The target is a SnoaL-like domain-containing protein from Pelagibacterium.

Target sequence: MKTKITLSGECGNSPKNAFAEKVAVAVLTSDAEMLTQTLTGDCVVAFPDGREARGVEAALAAIAELGAAPEALTITHAITHGRVGAVNGTLVRAGKSVGFAFFLDFKNAKADSIAAIRLYRD

Starting binder: NRKLRSAIDIGQILYVPFDFVPRTRNTRRGRRLRRRIRRDAFRSLRRNGVDRRILRFFERRFERSGGREPEDFFERAVREFAREHV

Predicted structure:
């Protein structure tokens, strides 16, 4: 199934905001290749049900358990400051529109790796 | 103004999770989710060394609102911060 992706259009000239947006898309579409290149070896991913996955292998498995890729994915905002990022939007799965939000901790001030993700869904 | 720019960024990070939650209306589940997201956002910002004075400024405004942030909450808070900074 191919997800229809609509990006925020608000990242402007901010590579960090754009990176945060790409990470959120990768998580919600289970892009294991991108996530493997992006998540730190000791990463922590927290899910809406309270579960945490530690390490890349566990994180990818848990992300895959979120379910099939959505029919549509819309990013509304992607904002970063220092080592923190936040992304929100909506997704459509099984004909149902659901809101989501992410908090991201970058490994460092550069936008090249993610140490932590916290996912919320409506 | 670097401090004001930081306050805008931090305010937007705090606001972003609220954008999808207001659509869940004024339900008990929605209010609980908003409080949890807000708590986690502040914890993350503090853990990552964000300016504590700016964080305290927003924390006080969120506490006063009692989980009933108006649509212009962010805009009002930034204007208030600018008055106190300048």
């Amino acid at each position: 199934m191919k997800t229809k992706i609509t990006l925020s259009g608000e990242c402007g000239n901010s590579p960090k905001n754009a990176f945060a947006e790409k990470v959120a898309v990768a998580v919600l579409t289970s892009d294991a290749e991108m996530l493997t290149q992006t998540l730190t070896g000791d990463c922590v991913v927290a899910f809406p049900d309270g579960r945490e996955a530690r390490g890349v292998e566990a994180a990818l498995a848990a992300i895959a358990e979120l379910g099939a890729a959505p029919e549509a994915l819309t990013i509304t905002h992607a904002i970063t400051h220092g080592r923190v990022g936040a992304v929100n939007g909506t997704l459509v799965r099984a004909g149902k529109s659901v809101g989501f939000a992410f908090f991201l901790d970058f490994k460092n001030a550069k936008a090249d790796s993610i140490a932590a993700i916290r996912l919320y869904r409506d | 103004n670097r401090k004001l720019r930081s306050a805008i960024d931090i305010g937007q990070i705090l606001y972003v999770p609220f954008d999808f939650v207001p659509r869940t209306r004024n339900t008990r589940r929605g209010r609980r989710l908003r409080r949890r997201i807000r708590r986690d956002a502040f914890r993350s910002l503090r853990r990552n060394g964000v300016d504590r004075r700016i964080l305290r400024f927003f924390e006080r405004r969120f506490e006063r609102s009692g989980g009933r942030e108006p649509e212009d909450f962010f805009e009002r808070a930034v204007r208030e911060f600018a008055r106190e900074h300048v």

Every structure and outcome here comes from computer prediction, not from a lab measurement.

What does P17A+T24F do? The binder's Pro17, in helix 1, rests on target Phe103, and its loop residue Thr24 grazes target Asp122. The pair is expected to help and becomes the parent sequence. Ala17 keeps Phe103, Phe24 lies against Asp122, and binder Ile13 gains Phe103 as Ile37 loses it. Alanine may suit the helix better than proline, or the ring may add useful surface.

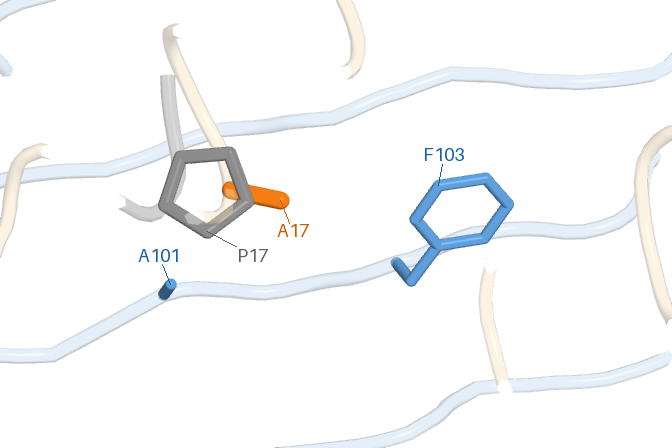
P17A near target Ala101 and Phe103, with the old side chain gray, the new one orange and target residues blue. In every panel, a dashed line is a polar contact in that particular model; the text counts only contacts that most of the models share.

How does V16F+R23K fare? Val16, in helix 1, nestles among target His77, Ile79, Ala86, Val87 and Asn88, while the loop's Arg23 forms a salt bridge with target Asp122. This step is expected to hurt. Phe16 keeps a backbone hydrogen bond to Asn88 but packs only against His77 and Ile79, and Lys23 loses the bridge. The ring may be too bulky for valine's niche.

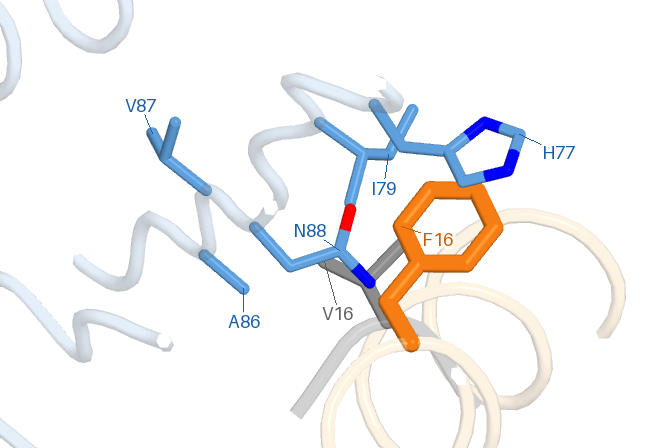
V16F among target His77, Ile79, Ala86, Val87 and Asn88.

What about F18L+V21L? Phe18, in helix 1, has no lasting target contact, and the loop's Val21 only brushes target Asp122. Together they are expected to help, and both join the parent sequence. Leu18 stays off the target, while Leu21 settles against Asp122. Its longer reach is a plausible reason, though Leu18 could matter within the binder.

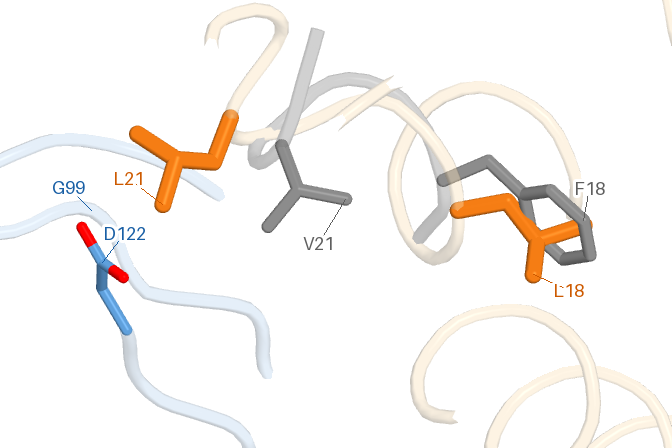
V21L and F18L, with target Gly99 and Asp122.

Where does I13F+R47I lead? Ile13, in helix 1, touches target Ile79, Thr80, His81, Val84 and Phe103. Arg47, in helix 2, pairs with target Asp105, close to the positive Arg118. The replacements are expected to hurt badly. Phe13 trades Thr80 and His81 for Gly85 and Ala86, Ile47 loses the salt bridge, and binder Ser44 and Leu45 leave Phe103. Bulk and lost charge may both contribute.

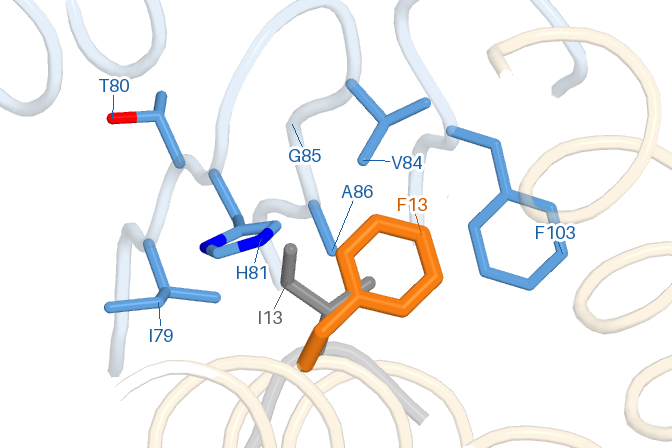
I13F with target Ile79, His81, Val84 and Phe103.

What happens with F20Y+R36K? The loop's Phe20 covers target Gly99, Phe100, Ala101 and Tyr120. Arg36, in helix 2, leans on Tyr120 and hydrogen-bonds to the backbone of target Pro48. The change is expected to hurt. Tyr20 keeps its neighbors and adds Arg121, but Lys36 loses both partners, perhaps because lysine lacks arginine's reach and flat tip.

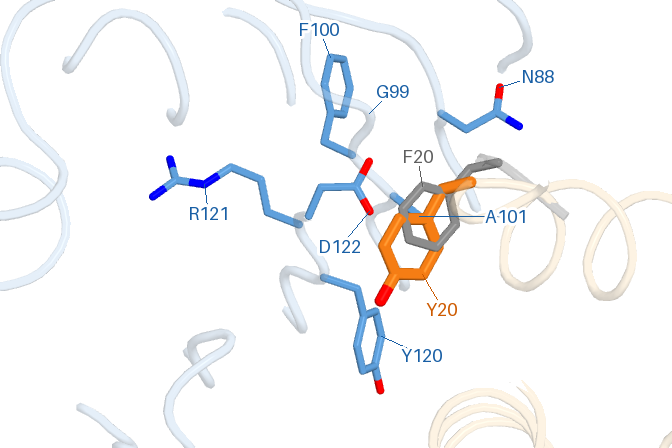
F20Y with target Gly99, Phe100, Ala101 and Tyr120.

How does Q12K+R25D compare? Gln12, in helix 1, skims target Ile79, and the loop's Arg25 has no regular partner on the target. This pair is expected to hurt considerably. Lys12 packs against Ile79 and Asp25 stays clear, but binder Ile13 loses Thr80, and Ser44 and Leu45 lose Phe103. The charge changes may disturb the binder indirectly.

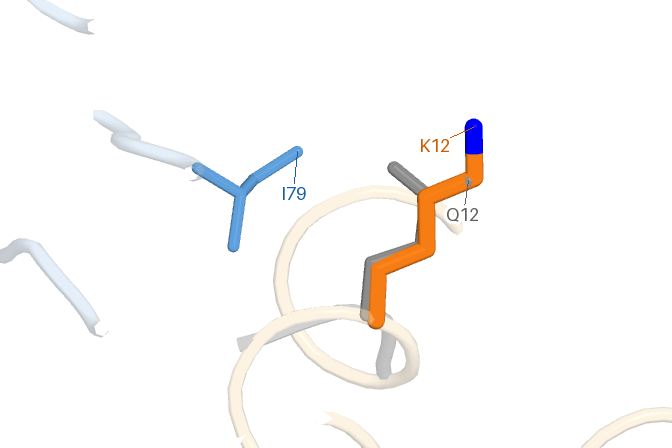
Q12K beside target Ile79.

What comes of V16E+A41K? Val16 fills its niche by target Ile79 and Ala86, and Ala41, in helix 2, sits on target Phe103. These are expected to hurt severely. No reliable binding arrangement emerges, so new contacts cannot be read. Both put charges where small nonpolar side chains packed, which probably costs too much in lost contact with water.

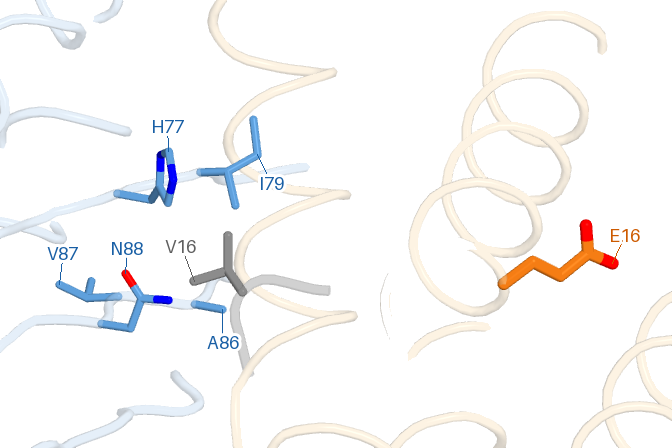
V16E laid onto the parent's pose, with target His77, Ile79, Ala86, Val87 and Asn88.

And Q12K+N26D? Gln12 lies at the edge of target Ile79, while the loop's Asn26 is off the interface. The step is expected to hurt, though less than Q12K+R25D. Lys12 again meets Ile79, and Asp26 finds no partner. The contacts don't explain the drop, and the shared Q12K is only a suspect.

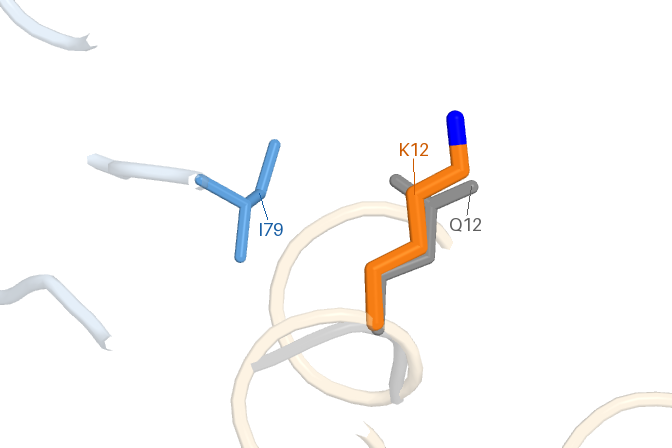
Q12K next to target Ile79.

What does S6A+Y15G bring? In helix 1, Ser6 brushes target His81 and Tyr15 makes no steady target contact. The pair is expected to make little difference, so the parent sequence stays. Ala6 and Gly15 engage no more than their predecessors, although binder Asp40 gains a salt bridge with target Arg118. Both positions seem peripheral.

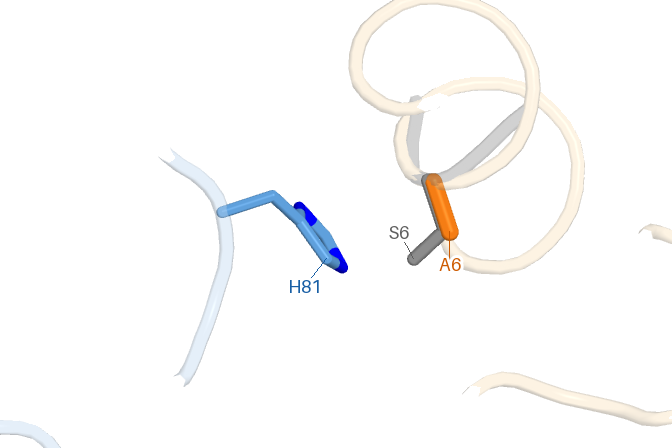
S6A near target His81.

How does N48D+E75R turn out? Asn48, in helix 2, touches target Arg83 and Val84 and hydrogen-bonds to Asp105, while Glu75, in helix 4, is away from the target. The combination is expected to hurt greatly. Arg75 stays away. Asp48 forms a salt bridge with Arg83, but both it and binder Arg47 lose Asp105. A negative charge may fit poorly so near that aspartate.

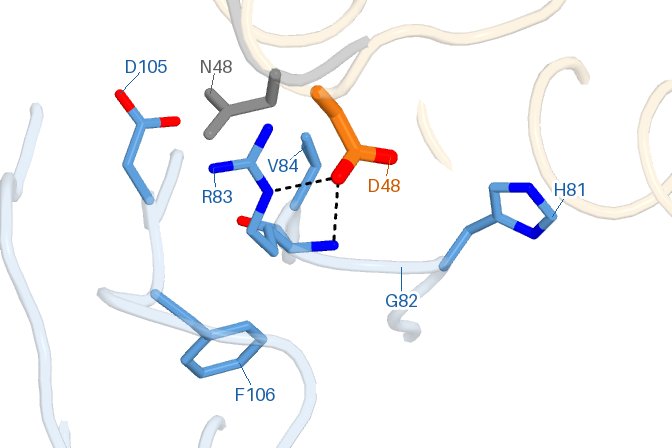
N48D with target Arg83, Val84 and Asp105.

What follows from A17G+E69P? Ala17 now lightly touches target Ala86, Ala101 and Phe103, and Glu69 sits in a loop off the interface. Here the replacements are expected to hurt a great deal. Gly17 keeps those faint contacts and Pro69 makes none, yet binder Phe20, Arg36 and Asp40 each lose one. Glycine may loosen helix 1, or proline may strain its loop.

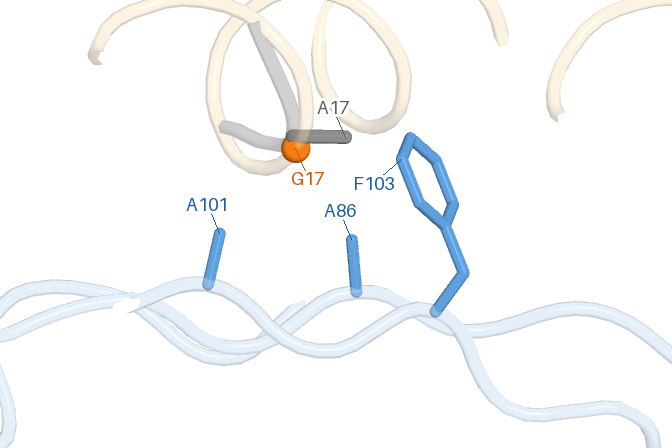
A17G near target Ala86, Ala101 and Phe103.

What is the effect of F24Y+I37E? Phe24 rests on target Asp122, and Ile37, in helix 2, on target Tyr120. It is expected to hurt. Tyr24 leaves Asp122, and although Glu37 still touches Tyr120, binder Arg36 loses Tyr120 and Pro48. Glutamate may be a poor partner for the ring, and may also distract the neighboring arginine.

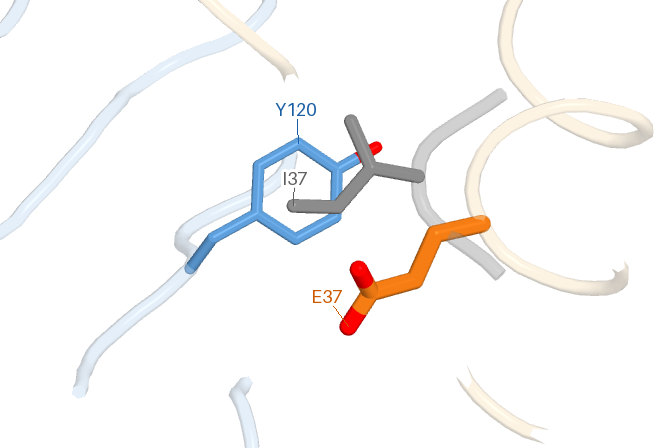
I37E against target Tyr120.

How about I10L+R23K? Ile10, in helix 1, packs against target His81, and Arg23 now just grazes target Ser97. These conservative replacements are expected to hurt. Leu10 keeps His81 and Lys23 brushes Asp122, so the contacts offer no clear explanation.

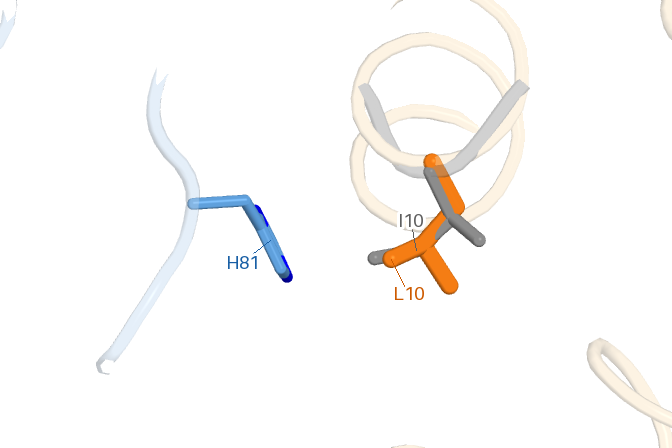
I10L beside target His81.

What does F20M+R23F change? Phe20 spans the target's strands from Gly99 to Tyr120, with Arg23 at the fringe by target Ser97. The step is expected to hurt substantially. Met20 gains Asn88 but loses Gly99 and Tyr120, Phe23 meets Asp122, and binder Arg36 loses its partners. A flexible methionine probably covers this patch less well than a flat ring.

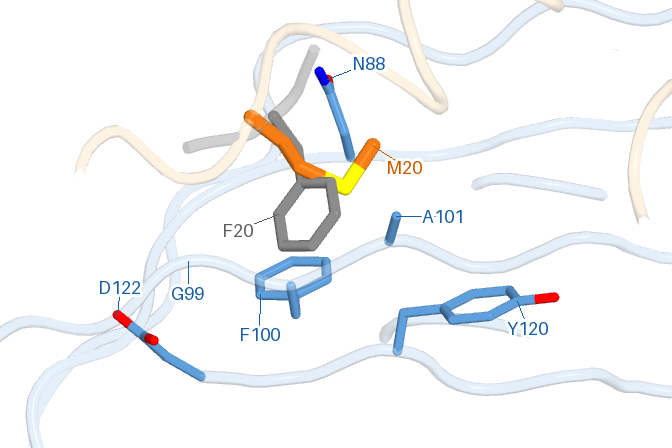
F20M with target Asn88, Gly99, Phe100, Ala101 and Tyr120.

What results from I13W+R36F? Ile13 sits between target Ile79, His81, Val84 and Phe103, and Arg36 links target Pro48 and Tyr120. The two are expected to hurt. Trp13 adds Ala86, while Phe36 touches both partners without the hydrogen bond. The binder shifts, with its Asp9 losing a hydrogen bond to His81 and its Val16 leaving Ala86 and Val87. Tryptophan may push helix 1 out of place.

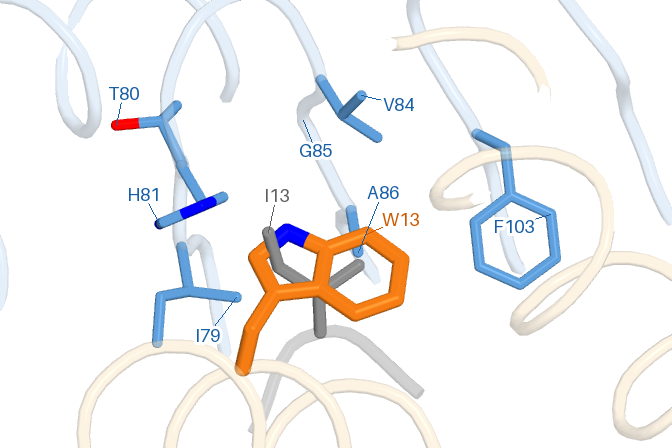
I13W with target Ile79, His81, Val84, Ala86 and Phe103.

Where does R23K+D40T land? Arg23 skims target Ser97, while Asp40, in helix 2, packs against target Arg118 and Tyr120 and hydrogen-bonds to the tyrosine. This is expected to hurt sharply. Lys23 loses touch, Thr40 keeps only Arg118, and binder Arg36 lets go of Pro48 and Tyr120. Aspartate may organize this polar cluster, though R23K could share the blame.

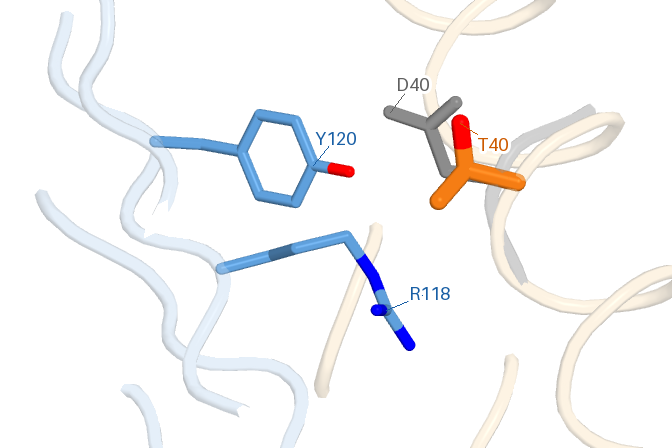
D40T with target Arg118 and Tyr120.

The best design carries P17A+T24F and F18L+V21L. It is predicted to be far better than the start, with a confidently modelled interface.

Final binder: NRKLRSAIDIGQILYVALDFLPRFRNTRRGRRLRRRIRRDAFRSLRRNGVDRRILRFFERRFERSGGREPEDFFERAVREFAREHV

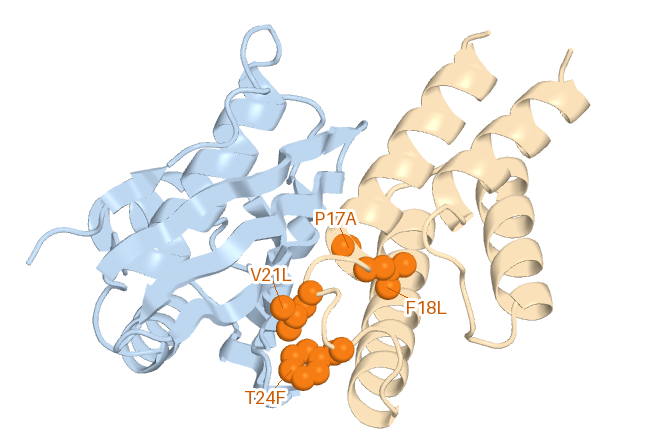
The final complex, with the target pale blue, the binder pale orange and side chains that differ from the start as orange spheres.

What does this target want? All replacements came in pairs, so individual preferences are inferences. The predictions favor compact nonpolar side chains on the target's strands: binder Ile13 and Val16 around Ile79 and Ala86, and Ala17, Ala41 and Leu45 by Phe103. Binder Asp9 and Ile10 hold target His81. In the loop, they favor a flat Phe20 over target Gly99 to Ala101, with Leu21 and Phe24 against Asp122.

Along helix 2, they favor binder Arg36, Ile37 and Asp40 around target Tyr120, and Ser44, Arg47 and a neutral Asn48 as polar partners for target Asp105. They disfavor large rings at binder positions 13 and 16, charges at 16, 37 or 41, glycine at 17, and giving up the arginines at 23, 36 or 47, even for lysine at the first two.